The target was a RING-type E3 ubiquitin transferase from Emiliania huxleyi.

Target sequence: PELLAQLQCPLSLEIMTDPVMNASGQTYERSAIEKWYSMGKRTDPMTGVVLEHTNLVPNVALRSM

Starting nanobody (VHH) binder, numbered sequentially: QVQLVESGGGLVQAGGSLRLSCAASGFATDKLVLWWYRQAPGKEREWVAAIIASSGRTWYADSVKGRFTISRDNAKNTVYLQMNSLKPEDTAVYYCNVLEVLPDLEWERYWGQGTQVTVSA

Co-folded model of the target and the binder:
């Protein structure tokens, strides 16, 4: 159950198909986090931490699951 | 009509415990992400903890890990913050905040009015 909960995007609440990790180490669905950033936000949605950058890196471990 | 109501605050001695509640009426339980934030006098609002109501997945600020536990009761649409081993620096107004996830990646954010927690030495 804990592992399956990590497959759910915190912003879309759907199972991720293209999981990406932001600068704070949190993982989201690419389309959801990109929309969040497009609204002018530079903070991590879950923790509010101000991000060094908004680049996204594929979360290969979650994608292979 | 959506509504967030915090309760459970009060005065407690250091080392004590309190349980805060955030009743979130008017929301669909499976569409909620809920946070606790706090704001001490003269300080900026600080994130404390978060929970996804549907999965129960949680996050904690480093300053509260091991002492605070966020949980939910979906039948009551209520999220709790169990605060143990309280310290004077935990003194603040505690706010719940909800992000309602809507279709097409739309979001609405709601804040409660806050509940005062005072921890005496």
């Amino acid at each position: 159950p804990e592992l399956l909960a990590q497959l759910q995007c915190p912003l879309s609440l759907e199972i991720m198909t293209d999981p990406v990790m932001n600068a704070s180490g949190q993982t989201y669905e690419r389309s959801a986090i990109e929309k969040w950033y497009s609204m002018g936000k530079r903070t991590d949605p879950m923790t509010g931490v101000v991000l060094e950058h908004t680049n996204l890196v594929p979360n290969v471990a979650l994608r292979s699951m | 009509q959506v509504q967030l109501v915090e309760s459970g605050g009060g005065l407690v001695q250091a080392g004590g415990s309190l349980r805060l509640s955030c009743a979130a009426s008017g929301f669909a339980t499976d569409k909620l992400v809920l946070w606790w934030y706090r704001q001490a006098p003269g300080k900026e609002r600080e994130w404390v903890a978060a929970i996804i109501a549907s999965s129960g997945r949680t996050w904690y600020a480093d300053s509260v890990k091991g002492r605070f536990t966020i949980s939910r009761d979906n039948a009551k649409n209520t999220v709790y913050l169990q605060m143990n081993s309280l310290k004077p620096e935990d003194t603040a107004v505690y706010y719940c905040n909800v992000l309602e996830v809507l279709p097409d990646l739309e979001w609405e954010r709601y804040w409660g009015q806050g509940t005062q927690v005072t921890v005496s030495a």

All structures and effects on binding were predicted computationally, and none was measured by experiment.

Relative to the starting design, which served as the initial reference, the binder mutations V33P, S54Y and V101T greatly weakened the predicted association with the target. In the reference, V33 in CDR1 lay against target M46, S54 in CDR2 grazed target Q8, and V101 in CDR3 covered target L11, S12 and L13. The mutant could not be placed reliably. Proline may have distorted CDR1, or the threonine hydroxyl may have suited the leucine-rich target loop poorly.

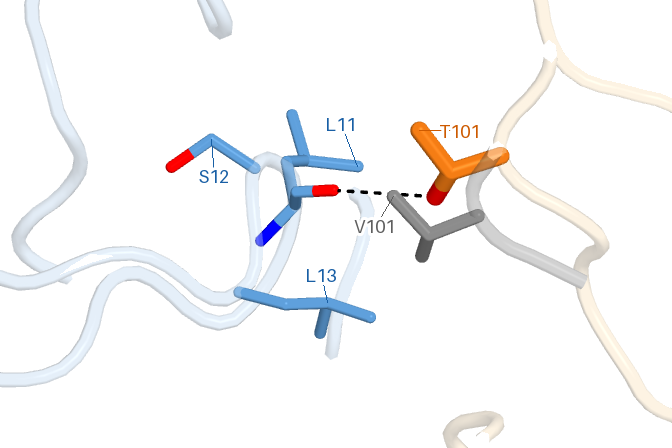
Binder V101T beside target L11, S12 and L13, with the old side chain in gray, the new one in orange and target residues in blue. These views use one predicted model apiece and draw its polar contacts as dashes; the text counts only contacts that most of the models share.

The modelled grip of the S55T/D104I/L105F mutant on the target loosened. In CDR3, F105 kept the leucine's contacts with target S12, S31 and A32 and added packing against target K35. However, that lysine lost its hydrogen bond to the backbone of binder residue 104 and its salt bridge with binder E106, which may have outweighed the gain. T55 in CDR2 remained peripheral.

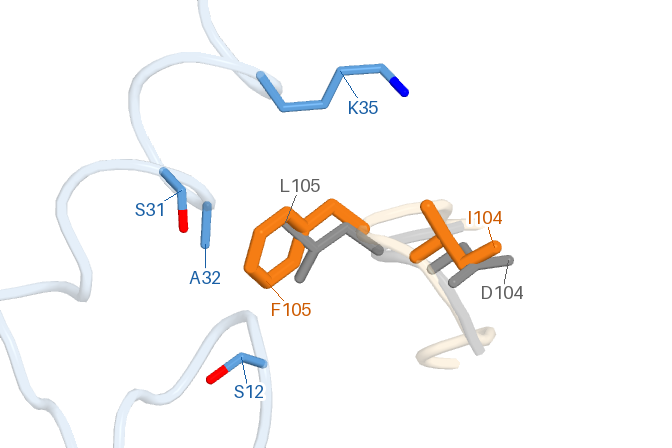
Binder L105F and D104I with target S12, S31, A32 and K35.

The W59H/L105E mutant was expected to bind far less tightly than the reference. W59 in CDR2 had rested on target P10 and M46 and hydrogen-bonded to target Q26, while L105 had leaned on the target helix bearing S31 and A32. No dependable binding mode emerged, plausibly because both sites exchanged hydrophobic surface for a more polar side chain.

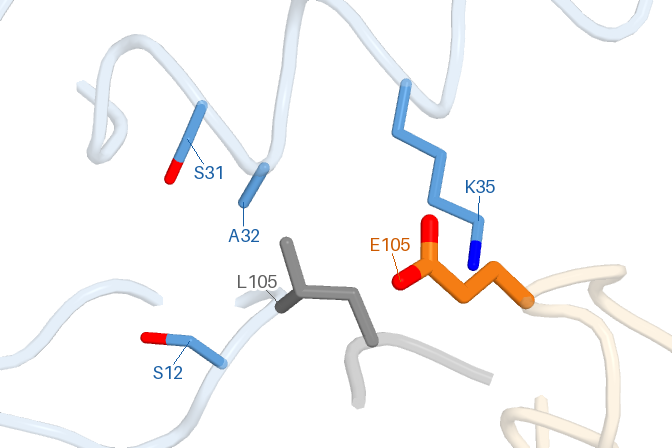
Binder L105E, laid onto the reference pose, with target S12, S31, A32 and K35.

Introducing S55N, R57M and L105F sharply lowered predicted binding, and the binder's position became uncertain. The CDR2 residues S55 and R57 had made only glancing contacts around target A5 and Q8, and F105 had been accommodated in an earlier mutant. The contacts therefore did not explain so large a loss.

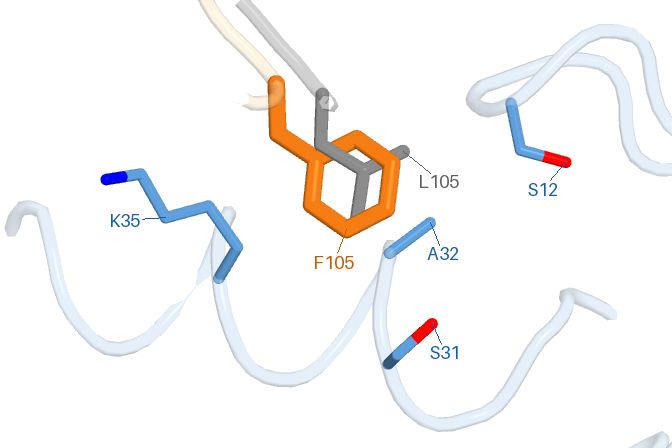
Binder L105F with target S12, S31, A32 and K35.

The combination of R57E, L99G and R109F was evaluated for its effect on binding, and the prediction was strongly unfavorable. In the reference CDR3, L99 had packed against target W36, which R109 only brushed. Glycine removed that packing side chain, and R57E reversed a charge at the interface rim, but without a credible complex neither could be singled out.

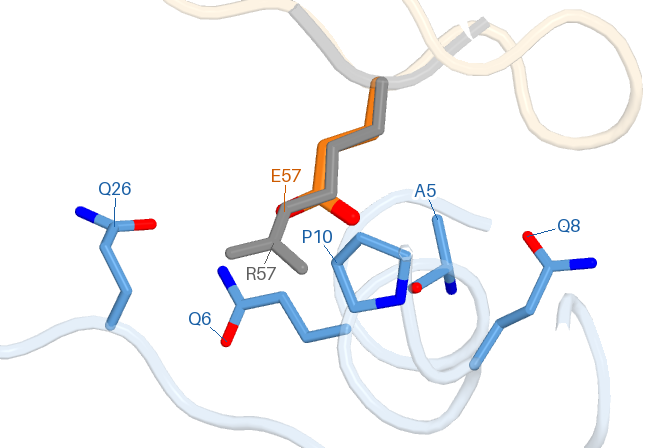
Binder R57E, laid onto the reference pose, with target A5, Q6, Q8, P10 and Q26.

Compared with the reference, S54G with L105T weakened the computed association. T105 contacted target A32 and K35 but gave up target S12 and S31 and the backbone hydrogen bond to the lysine. Binder V33 and V101 also disengaged from target M46 and L11, respectively. G54 made no lasting contact, and new hydrogen bonds from binder S55 and R57 to target Q8 and Q6 apparently did not compensate.

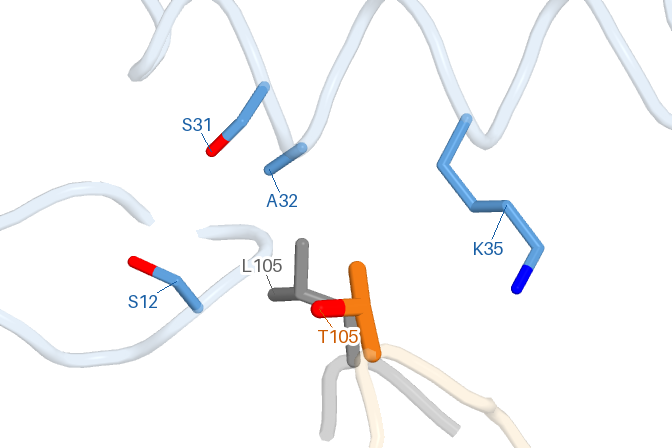
Binder L105T with target S12, S31, A32 and K35.

The predicted grip of the V33I/L105F mutant neither tightened nor loosened appreciably, and the reference was retained. I33 sat on target M46 as valine had, and F105 added packing against target K35. Binder K31 gained contact with target L13 and a salt bridge to target E14, while binder V101 lost target L11. Together, the two larger hydrophobic side chains appeared to be tolerated without net benefit.

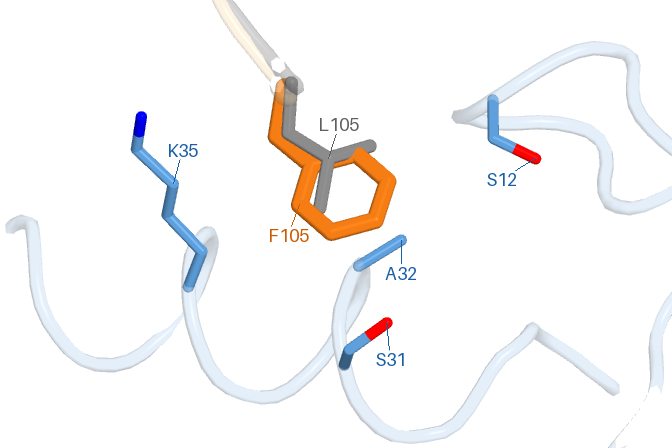
Binder L105F beside target S12, S31, A32 and K35.

The D30W/W59Y/L105Q mutant was predicted to bind much less tightly than the reference and adopted no well-defined orientation. D30 in CDR1 had only skimmed target L13, whereas W59 and L105 had been closely engaged. A smaller ring over target P10 and M46, an amide in place of leucine, or added bulk in CDR1 could each have contributed.

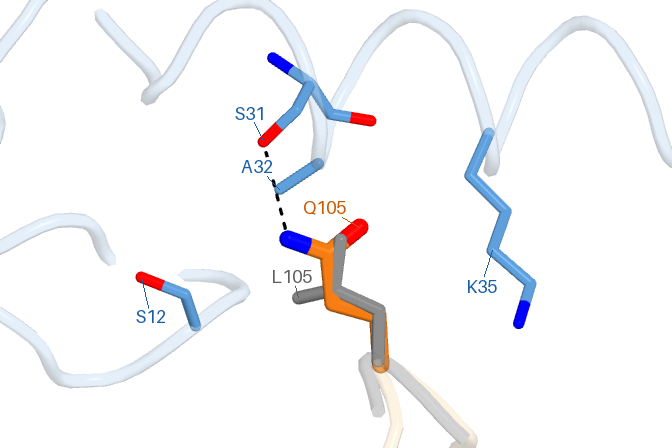
Binder L105Q with target S12, S31, A32 and K35.

Introducing L105T and W107E lowered computed binding. W107 in CDR3 had nestled among target L11, K35, W36 and M39 and hydrogen-bonded to the L11 backbone. Of these, glutamate retained only W36, and T105 merely grazed target M39. The binder shifted, and its V101 left the target L11–L13 loop, suggesting that the indole had helped to hold CDR3 in register.

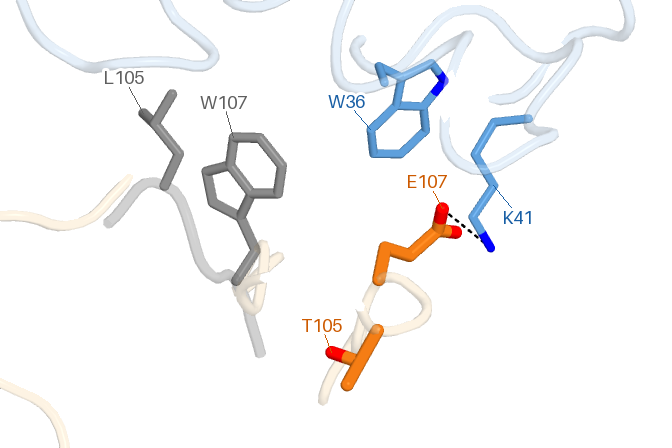
Binder W107E and L105T with target W36 and K41, with the reference binder laid onto the mutant's pose.

When R57L, L99I and D104E were assessed together, the predicted effect on binding was unfavorable. L57 gained packing on target A5, and E104 preserved the backbone hydrogen bond to target K35. I99, however, no longer held target W36, perhaps because isoleucine branches closer to the backbone. Binder V33 and L105 lost target M46 and S31, respectively, and binder W59 lost its hydrogen bond to target Q26, although CDR2 gained contacts with target Q8.

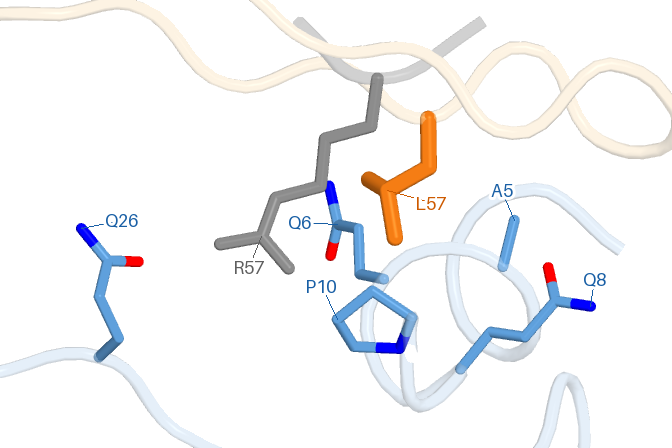
Binder R57L with target A5, Q6, Q8, P10 and Q26.

Relative to the reference, S55T with W107F weakened the modelled association. F107 still met target L11, K35 and W36 but lost M39 and, lacking the indole NH, the hydrogen bond to the L11 backbone. An aromatic ring alone may thus have been insufficient. CDR2 also rearranged its contacts around T55: R57 gained hydrogen bonds to the target backbone, while I52 and W59 let go of target P10 and Q26, respectively.

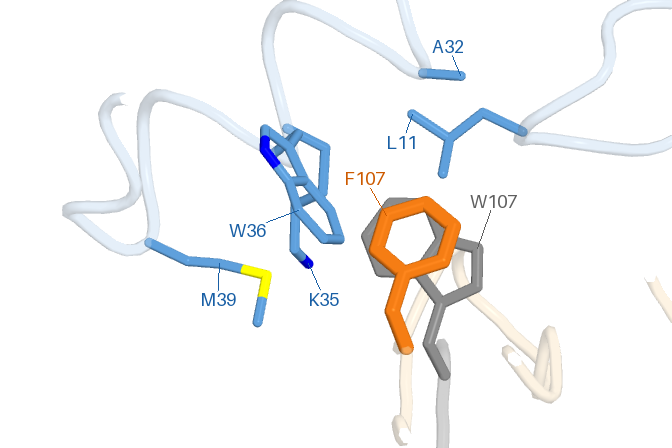
Binder W107F with target L11, A32, K35, W36 and M39.

The computed grip of the D30L/W35Y/R109P mutant tightened, and it became the reference. In CDR1, W35 had packed against target M46 and hydrogen-bonded to its backbone. Y35 kept the packing but bonded to the backbone of target P45, which may have suited the tyrosine hydroxyl well. Binder K31 engaged target L13 and E14 and binder V101 lost target L11, as in the neutral V33I/L105F mutant, so those changes were unlikely to be the whole explanation. L30 and P109 made no persistent target contact but could have influenced loop shape.

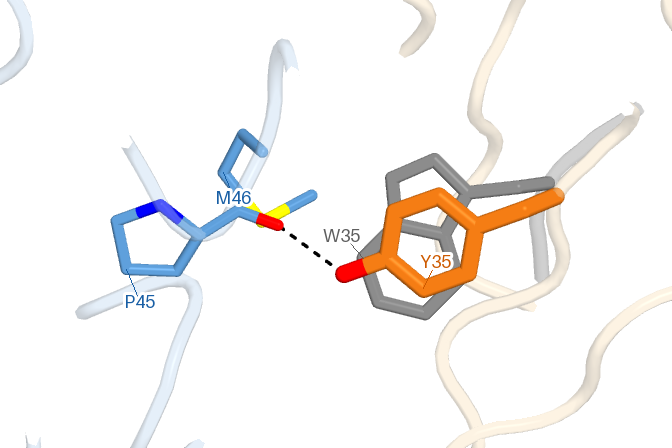
Binder W35Y with target P45 and M46.

The I52Y/L105G/E106D mutant was expected to bind far less tightly than this new reference. I52 in CDR2 had fitted against target P10 and L13, where tyrosine may have been too large. Glycine removed the side chain facing the target helix, and aspartate shortened the salt-bridge partner of target K35. The complex was too uncertain to distinguish these effects.

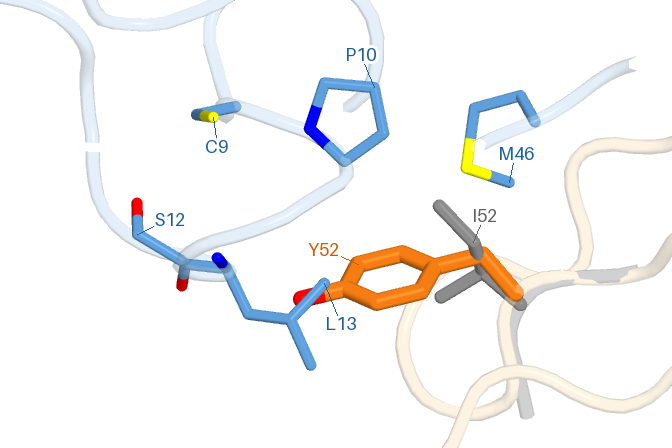
Binder I52Y, laid onto the reference pose, with target C9, P10, S12, L13 and M46.

Introducing A28T and I52F greatly lowered predicted binding and left no trustworthy model of the complex. Because A28 in CDR1 had no stable target contact, the likelier cause was an aromatic ring crowding the site on target P10 and L13. This agreed with the I52Y-containing mutant, although neither mutation was tested alone.

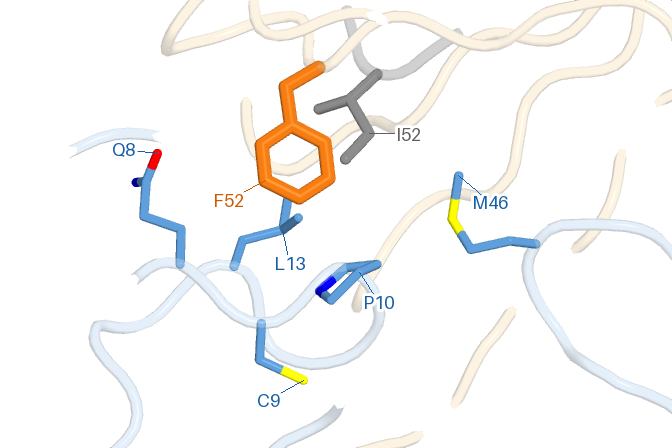
Binder I52F with target Q8, C9, P10, L13 and M46.

S55N with L105Y was evaluated for its effect on binding, and the prediction was favorable, so this mutant became the reference. Whereas S55 had only brushed target A5, N55 packed against it and hydrogen-bonded to target Q8. Y105 made the contacts seen earlier with phenylalanine and added a hydrogen bond to target S31. These gains apparently outweighed the loss of binder W47 packing on target M46 and of the bond from the binder D104 backbone to target K35. The two mutations' contributions could not be separated.

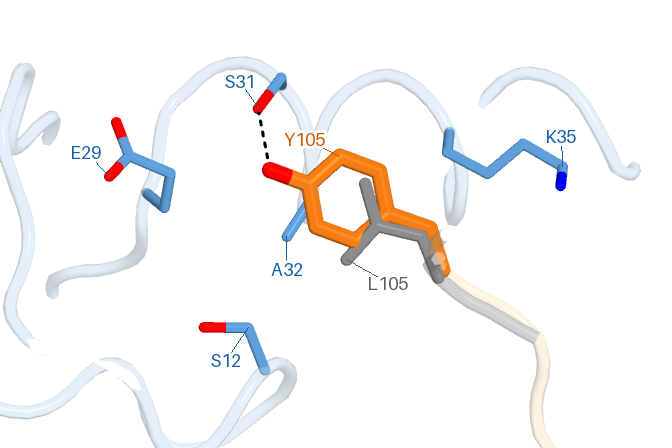
Binder L105Y with target S12, E29, S31, A32 and K35.

Against the updated reference, I52L, Y105T and W107D greatly weakened the predicted association, and no convincing arrangement was found. Both aromatic residues flanking target K35 were removed, and a carboxylate replaced the ring that had faced target L11, W36 and M39. These changes probably mattered, although the altered branching at binder position 52 may also have done so.

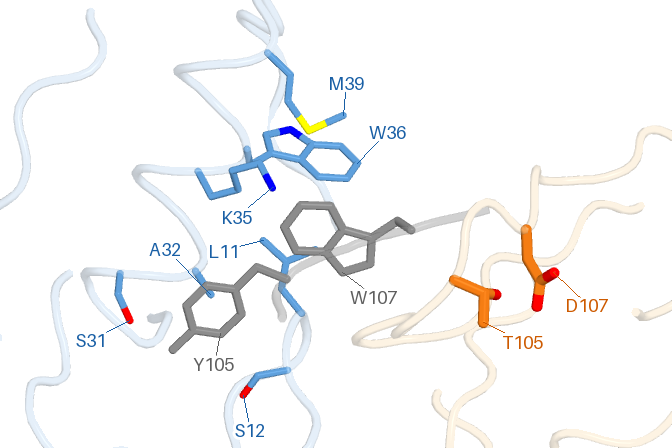
Binder Y105T and W107D, laid onto the reference pose, with target L11, S12, S31, A32, K35, W36 and M39.

The modelled grip of the Y35R/R57N/Y105A mutant loosened severely. Binder R35 kept the hydrogen bond to the target P45 backbone but not the packing on M46, and A105 retained only a faint contact with target K35. Binder N55, W59 and L99 lost interactions with target A5, Q26 and W36, respectively. New contacts from binder N57 to target A5, and from binder Y37 to target M46 and T47, seemingly could not replace the two tyrosines.

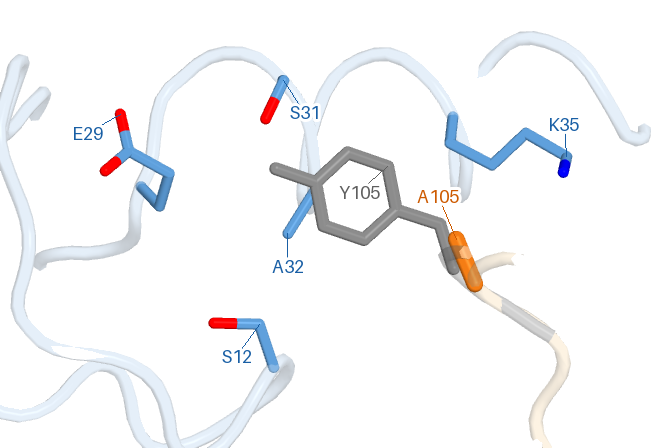
Binder Y105A with target S12, E29, S31, A32 and K35.

The L99Y/V101Q mutant was predicted to bind much less tightly than the reference, and its placement was unresolved. L99 had contacted target W36, and V101 had contacted target S12 and L13. Larger, more polar side chains may have fitted these mostly hydrophobic sites poorly.

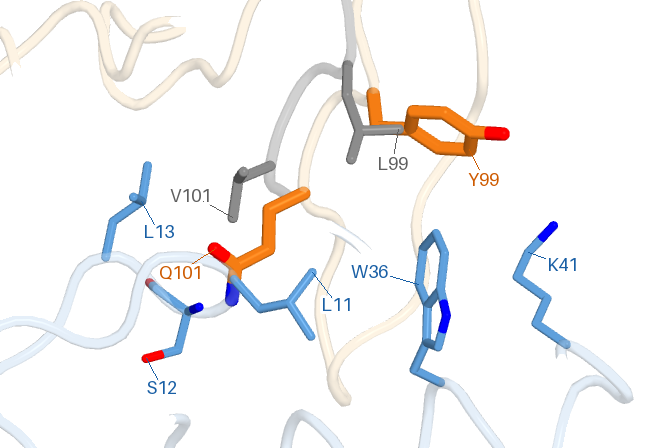
Binder V101Q and L99Y with target L11, S12, L13, W36 and K41.

The best design overall carried D30L, W35Y, S55N, L105Y and R109P. It was predicted to bind far better than the starting design, and its interface was modelled with moderate confidence.

Final sequence: QVQLVESGGGLVQAGGSLRLSCAASGFATLKLVLYWYRQAPGKEREWVAAIIASNGRTWYADSVKGRFTISRDNAKNTVYLQMNSLKPEDTAVYYCNVLEVLPDYEWEPYWGQGTQVTVSA

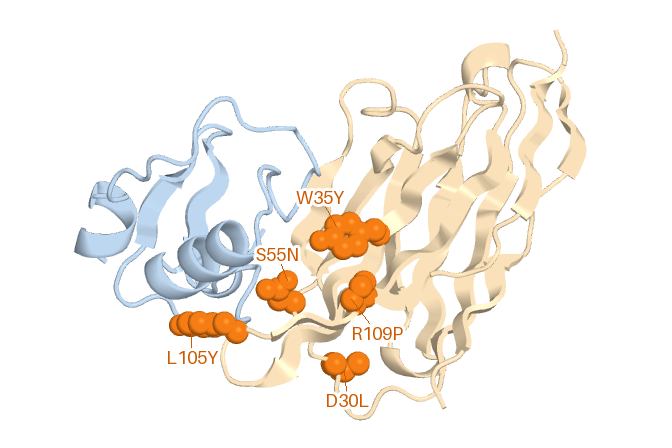
The whole final complex, with the target in pale blue, the binder in pale orange and side chains that differ from the start as orange spheres.

The predictions favored a binder that covered the target's hydrophobic residues with side chains able both to pack and to hydrogen-bond. In CDR3, these were tryptophan at 107, against target L11, K35, W36 and M39, and tyrosine at 105, against target S12, S31, A32 and K35. Around target M46, they were tyrosine at binder position 35 and tryptophan at 59, supported by binder V33 and by framework W47, which also rested on target T47.

Compact aliphatic residues were preferred between these aromatic ones: binder I52 on target P10 and L13, L99 on target W36, and V101 on target S12 and L13. At the polar edge of the favored design, binder N55 bonded to target Q8, and binder K31 and E106 formed salt bridges with target E14 and K35, respectively.

The predictions disfavored mutants with aromatic rings at binder position 52, small or non-aromatic polar residues at 105, polar residues at 101, or any tested replacement of W59, L99 or W107. Because every mutant combined several mutations, these preferences were inferences from recurring patterns and modelled contacts.